Side-chain changes in a nanobody directed at a Deinococcus Roadblock/LAMTOR2 protein

The starting design is a 115-residue nanobody modelled against a Roadblock/LAMTOR2 domain-containing protein from Deinococcus, or possibly one domain of it. All structures and binding effects described here come from computation, and none has been measured. Residues are numbered sequentially along each chain, without an antibody numbering scheme.

Target sequence: MQQIKGDRITSESQNYVSFDTGGLPLGIQKTLDAESVIISYDLRDYEGLYDQHREQILDLINSVALRHRQICFLIDRERLLICNKFYVSPETDALNLFTAQLQAIHDALLDYLTTVQEAPETAWLREARAAYLRQQPRPQA

Starting nanobody: QVQLVESGGALVQPGGSLRLSCAASGFISGILLMRWYRQAPGKEREWVAGMRYYNGETSYEDSVKGRFTISRDDARNTVYLQMNSLKPEDTAVYYCNVISLDKYWGQGTQVTVSS

Computed backbone of the complex, before any changes:
Amino acid sequence: MQQIKGDRITSESQNYVSFDTGGLPLGIQKTLDAESVIISYDLRDYEGLYDQHREQILDLINSVALRHRQICFLIDRERLLICNKFYVSPETDALNLFTAQLQAIHDALLDYLTTVQEAPETAWLREARAAYLRQQPRPQA
Amino acid sequence: QVQLVESGGALVQPGGSLRLSCAASGFISGILLMRWYRQAPGKEREWVAGMRYYNGETSYEDSVKGRFTISRDDARNTVYLQMNSLKPEDTAVYYCNVISLDKYWGQGTQVTVSS
């Protein structure tokens, strides 16, 4: 049994784009040389936590990054940038390539978020964040 | 204070069908994954079904494949679980979950399958 590749790819690519209702802070940037695209997520996950937990944060990020080796995980103090860069030429099936790269970065982001939110080995981060938030001024209700 | 609210749980006979709904009380930014879990009395909560937001790809626990279908209505920001051919072992509290930049859980809706 063979699947008709072209029909499925076109339909899937349109469905990927049509679901922008949740609004992630997704950056899509065409580079200055006009031959590459960067897709990125900029997360401020470590506000108030980086200086005290630097090694644990780096170990956590590296462990997720090892599962998604085509995705770049960069930390700049409190910020985590999850991104990939890919090249487009005139011969490229740009829609198919873009769709595949978008899937890859969403898989990486999902893995990161579920790890941070649910994994037993990251419980220290949830506890540290809770402690940090308790120290912050709260708006009056 | 966005909340997820499940509805549609009921008492049904074996072989029956139910449709559960999960609605958000407000805007949720950055939805990546929508899931259903269930918890029977005395058991741990177990995953039932999931849907990736951006491509609609679905996945199911083996015991519910072919009987349960996860779906969504983007206009109403609502997730559904269609449950067919229900069995007594499907009896549980069913929970909706959304993975985004923040994690969201509903309070649960009771499904009871009994003759």
């Amino acid at each position: 049994m063979q699947q008709i590749k072209g029909d499925r790819i076109t339909s899937e690519s349109q469905n990927y784009v049509s679901f922008d209702t949740g609004g992630l802070p997704l950056g899509i940037q065409k580079t200055l040389d006009a031959e590459s695209v960067i897709i990125s997520y900029d997360l401020r996950d470590y506000e108030g936590l980086y200086d005290q937990h630097r090694e644990q944060i780096l170990d956590l990020i590296n462990s997720v990054a090892l599962r998604h080796r085509q995705i770049c995980f960069l930390i700049d103090r409190e910020r985590l940038l999850i991104c990939n860069k890919f090249y487009v030429s005139p011969e490229t099936d740009a829609l198919n390539l873009f769709t595949a790269q978008l899937q890859a970065i969403h898989d990486a982001l999902l893995d990161y978020l579920t790890t941070v939110q649910e994994a037993p080995e990251t419980a220290w981060l949830r506890e540290a964040r809770a402690a940090y938030l308790r120290q912050q001024p709260r708006p009056q209700a | 204070q966005v909340q997820l609210v499940e509805s549609g749980g009921a008492l049904v006979q074996p072989g029956g069908s139910l449709r559960l709904s999960c609605a958000a009380s407000g805007f949720i930014s950055g939805i990546l994954l929508m899931r259903w879990y269930r918890q029977a009395p005395g058991k741990e909560r177990e995953w039932v079904a999931g849907m990736r937001y951006y491509n609609g790809e679905t996945s199911y626990e083996d015991s519910v494949k072919g009987r349960f279908t996860i779906s969504r209505d983007d206009a109403r920001n609502t997730v559904y679980l269609q449950m067919n051919s229900l069995k007594p072992e499907d009896t549980a509290v069913y929970y909706c979950n959304v993975i985004s930049l923040d994690k969201y859980w509903g309070q649960g809706t009771q499904v009871t399958v009994s003759s």

The nanobody lies across the target's helical surface from Q103 to E118 and the neighbouring G22 to L24 segment. Binder L32, L33, I99 and L101 cover a largely hydrophobic patch formed by target L24, L109, L110, L113 and T114. Around it, binder R52 and R35 form salt bridges with target D107 and E118, respectively, and binder Y54 rests on target H106. Each step makes one or more swaps in the best design so far, called the parent.

Step 1. With R52G, the binder is predicted to grip the target far worse. This CDR2 arginine pairs with target D107, and glycine leaves no side chain to do so. The variant cannot be placed on the target with confidence, which suggests that the arginine helps fix the whole orientation. The parent stands.

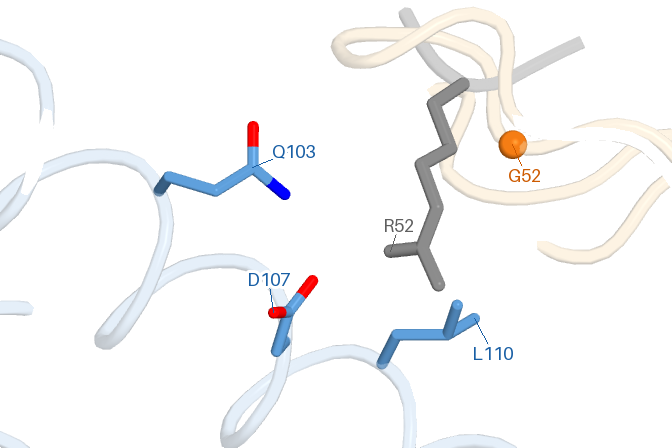
R52G near target Q103, D107 and L110, with the old side chain in gray, the new one in orange and target residues in blue. Throughout, dashed lines are the polar contacts of just the one model drawn; the description keeps to bonds found in a majority of the models.

Step 2. When I31F+E57K+K103L is introduced, the modelled complex is tighter, and this becomes the parent. In CDR3, L103 still packs against target Q117 but gives up the lysine's hydrogen bond to its backbone. Neither F31 in CDR1 nor K57 in CDR2 makes a lasting contact. The binder also shifts: its R52 gains target L110, and its Y54 packs against and hydrogen-bonds to target D107, while its G30 loses a backbone bond to target G22 and its L32 leaves target L113. Closer seating of CDR2 may explain the gain, but no single swap can be credited.

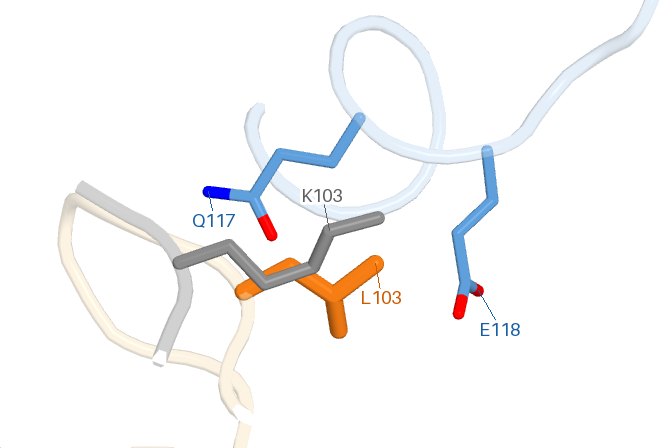
K103L beside target Q117 and E118.

Step 3. For the R52Y variant, we would expect binding to be far weaker than the parent's. The arginine now touches both target D107 and L110. Tyrosine offers bulk and a hydroxyl but no positive charge, and no reliable binding geometry emerges. The swap is dropped.

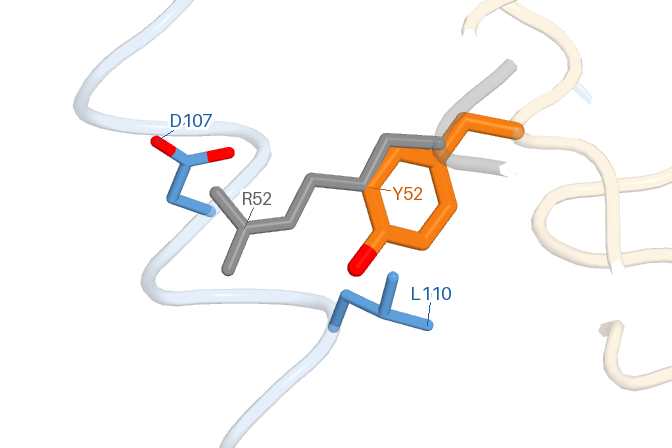
R52Y near target D107 and L110.

Step 4. Introduced into this binder, R52M is a large predicted setback and is discarded. Methionine resembles the arginine's flexible stem and could in principle cover target L110, yet the placement is again uncertain. Small, aromatic and aliphatic replacements all lose heavily, pointing to the salt bridge with target D107 as the missing feature.

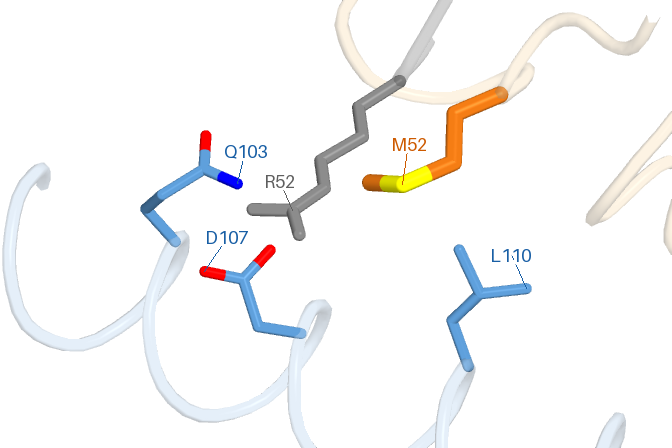
R52M near target Q103, D107 and L110.

Step 5. With S29F, the computed grip is worse, so serine stays. This CDR1 residue only brushes target G6, T21 and G22, whereas phenylalanine packs against G22. The added contact does not explain the loss, though a large ring may be awkward to accommodate at this edge.

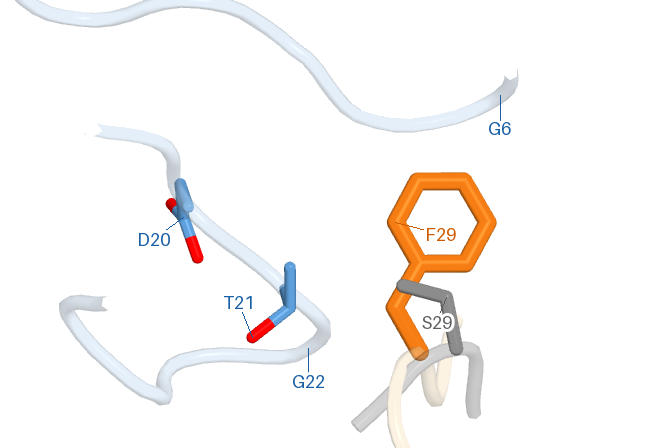
S29F near target G6, D20, T21 and G22.

Step 6. When G30Q is introduced, predicted binding is essentially no different, and the parent is kept. The CDR1 glycine makes a backbone hydrogen bond with target T21, while glutamine merely grazes target G22 and L24. That bond appears to contribute little.

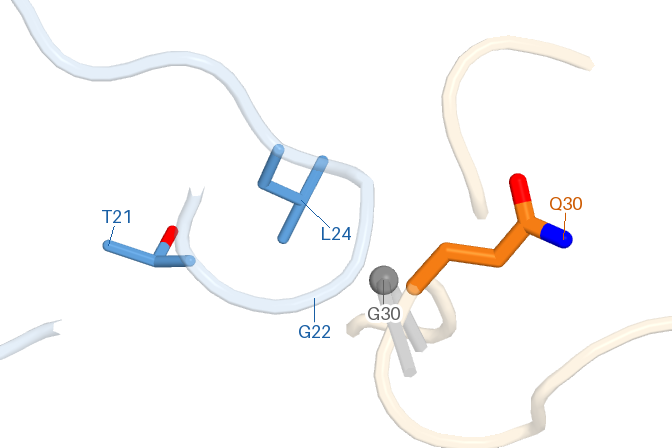
G30Q beside target T21, G22 and L24.

Step 7. The Y53M variant is expected to bind more strongly than the parent and replaces it. The CDR2 tyrosine has only a glancing contact with target Q2, and methionine has no persistent partner. The contacts leave this gain unexplained.

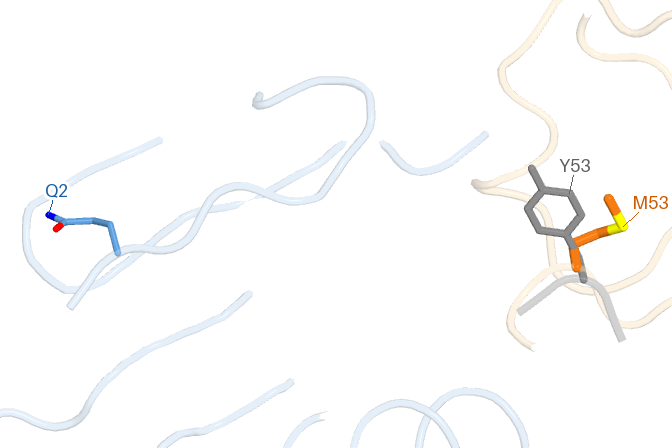
Y53M near target Q2.

Step 8. In this binder, G30S is predicted to be neutral and is not adopted. Where glycine now skims target T21, G22 and L24, serine packs on T21 and hydrogen-bonds to target D7. Binder Y54 also gains target Q103. An exposed hydrogen bond may gain little because it only replaces one made with water.

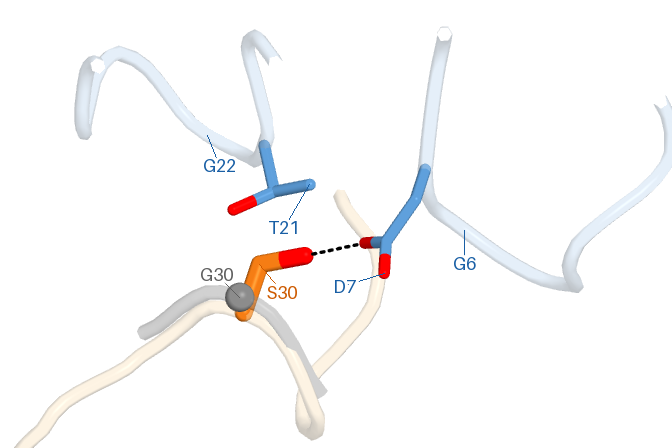
G30S among target G6, D7, T21 and G22.

Step 9. With G30L+S100T+L101Y, the modelled grip is about the same, and the parent remains. Binder L30 packs on target T21 and G22. In CDR3, Y101 keeps the leucine's contacts with target L24 and Q117, extends to L43 and L113, and hydrogen-bonds to D45. Binder I99 also reaches target L113. However, T100 lacks the serine's hydrogen bonds to target G22 and Q117. Gains and losses may cancel, but their shares cannot be separated.

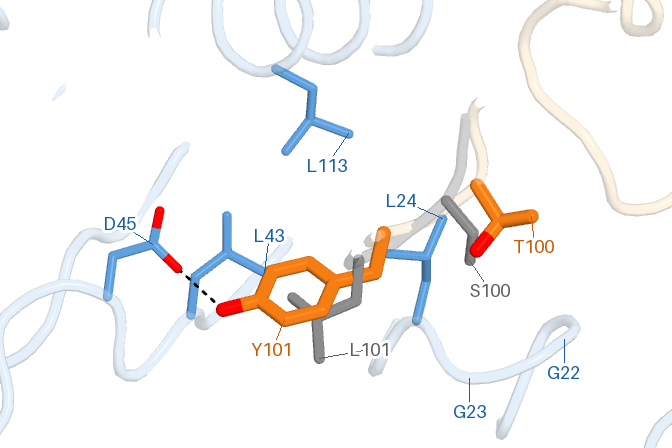
L101Y and S100T with target G22, G23, L24, L43, D45 and L113.

Step 10. When I99H is introduced, the predicted complex is weaker, so isoleucine is retained. This CDR3 residue packs on target L110 and T114. Histidine keeps both, adds L113 and Q117, and hydrogen-bonds to Q117, but binder S100 loses its backbone bond to that same glutamine. A polar ring probably suits the leucine-rich surface less well, despite touching more of it.

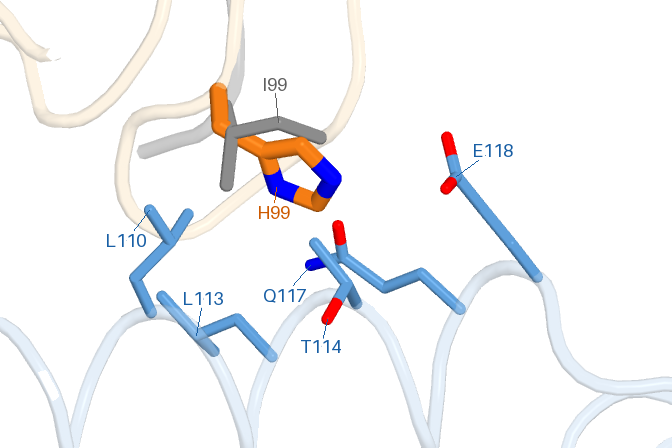
I99H against target L110, L113, T114, Q117 and E118.

Step 11. For F27N+S100Q+D102R, we would expect weaker binding than the parent's, and the set is dropped. In CDR1, N27 just reaches target G6, where phenylalanine has no regular contact. Binder Q100 keeps the bond to the target G22 backbone but loses the one to Q117, although binder L103 gains a backbone bond there and I99 picks up target L113. Binder D102 only grazes Q117, while R102 puts a positive charge near target R129. Repulsion is a plausible cause, though it is not tested alone.

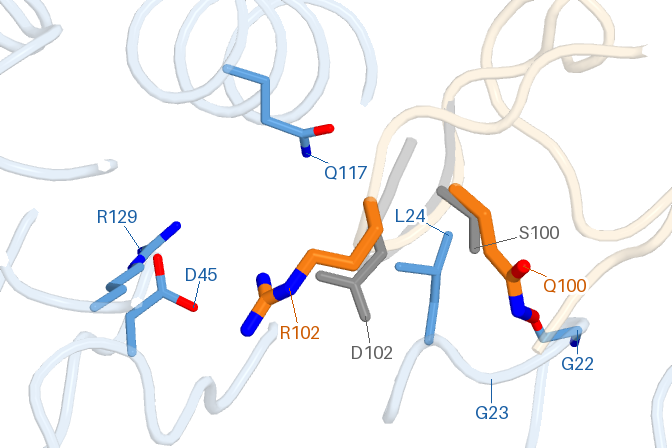
S100Q and D102R with target G22, L24, D45, Q117 and R129.

Step 12. Introduced into the parent, Y54K is a major setback for predicted binding and is not kept. The CDR2 tyrosine spans target H106, D107 and L110 and hydrogen-bonds to D107. Lysine retains only H106 and forms no salt bridge with the aspartate. The broad ring and its hydroxyl seem to suit this helix face in a way that a flexible charge does not.

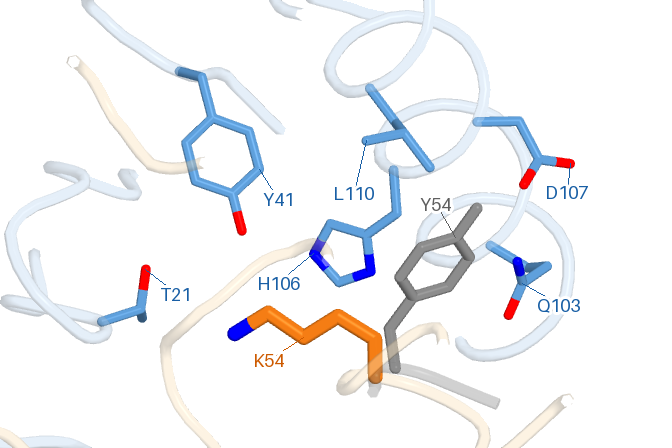
Y54K beside target Q103, H106, D107 and L110.

Step 13. With L101R, the binder is predicted to grip the target better, and this becomes the parent. Arginine preserves the leucine's packing on target L24 and its backbone bond to target Q117, and adds a salt bridge with D45 in a target loop. The likely advantage is that its nonpolar stem does the leucine's job while its charged tip reaches the acid.

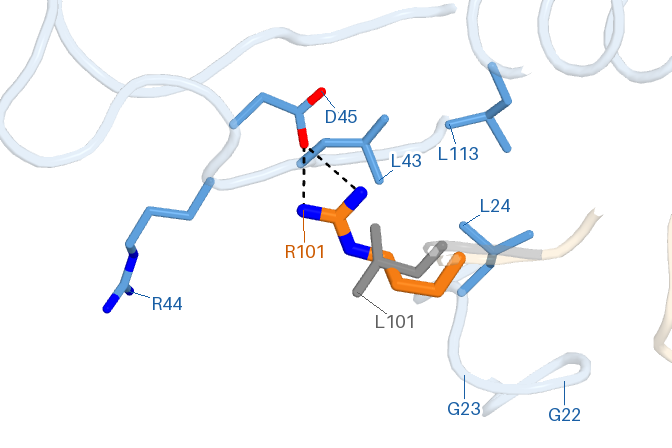
L101R with target L24, L43, R44, D45 and L113.

Step 14. When L33M is introduced, the computed complex is about as tight, and leucine stays. Both side chains pack from CDR1 onto target L110, so either of these similarly sized hydrophobic residues appears to serve.

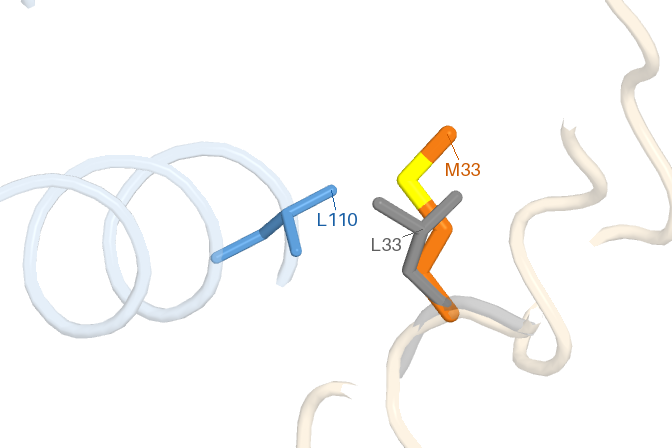
L33M against target L110.

Step 15. The S29T variant is expected to bind on a par with the parent, which is kept. Serine now lies loosely by target Q3, K5 and G6, and threonine packs on K5. This edge seems to tolerate an extra methyl group more readily than the ring of step 5.

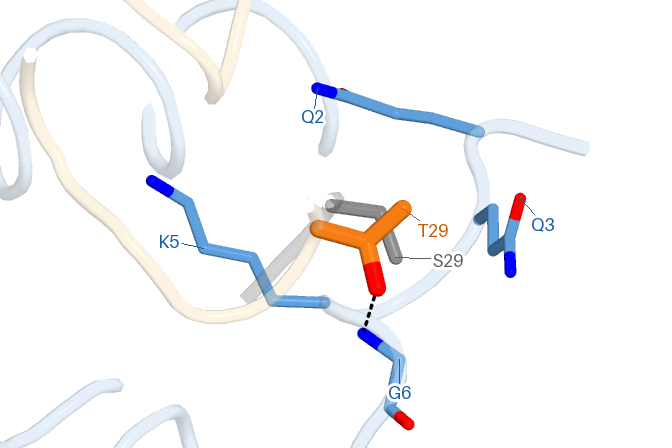
S29T near target Q2, Q3, K5 and G6.

Step 16. On its own, G30L is a neutral change for predicted binding and is not carried forward. Glycine lightly touches target T21 and G22, and leucine holds no consistent contact. Together with the glutamine and serine variants, this suggests that the position is permissive.

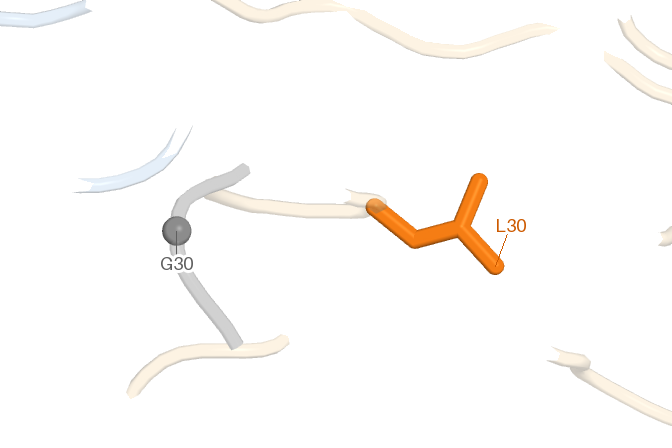
G30L, with the old binder laid onto the new pose and no target residue close enough to draw.

Step 17. With F31I+M53Y+R101L, the modelled grip is far worse, and the parent stands. These swaps restore starting residues. Binder L101 packs on target G23 and L24 but loses the D45 salt bridge, while I31 stays clear of the target and Y53 brushes target Q3. Binder S29 gains a bond to the target G22 backbone, but binder L32, Y54 and N55 lose target L24, L110 and Q103, respectively. The decline agrees with steps 7 and 13, although it cannot be divided among the swaps.

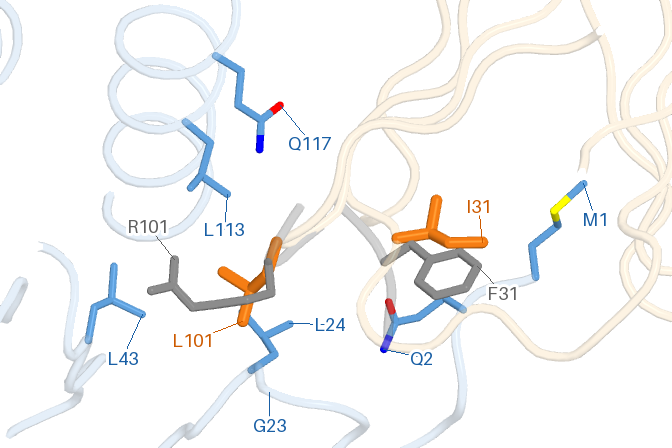
R101L and F31I with target M1, Q2, G23, L24, L43, L113 and Q117.

The best design is that of step 13, carrying I31F+Y53M+E57K+L101R+K103L. It is predicted to bind far better than the start, with moderate confidence in the modelled interface.

Final nanobody: QVQLVESGGALVQPGGSLRLSCAASGFISGFLLMRWYRQAPGKEREWVAGMRMYNGKTSYEDSVKGRFTISRDDARNTVYLQMNSLKPEDTAVYYCNVISRDLYWGQGTQVTVSS

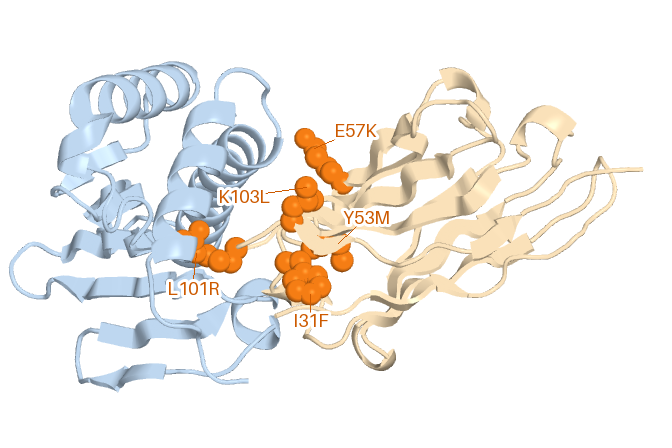
The final complex, with the target in pale blue, the binder in pale orange and side chains that differ from the start as orange spheres.

Against this target, the predictions favor a hydrophobic centre flanked by arginines that meet acidic residues. Binder R52 at target D107 is the clearest requirement, supported by the ring and hydroxyl of Y54. Arginine at binder 101 suits target L24 and D45 together, and the R35 bridge to target E118 persists but is untested. Binder 32, 33 and 99 cover the patch around target L110 with aliphatic side chains, while binder S100 links target G22 and Q117, and binder L103 rests on Q117. Methionine is favored over tyrosine at binder 53, for reasons the contacts do not show, and position 30 offers little gain. The predictions argue against an uncharged residue at binder 52, lysine at 54, histidine at 99, a bulky ring at 29 and, more tentatively, a positive charge at 102 near target R129.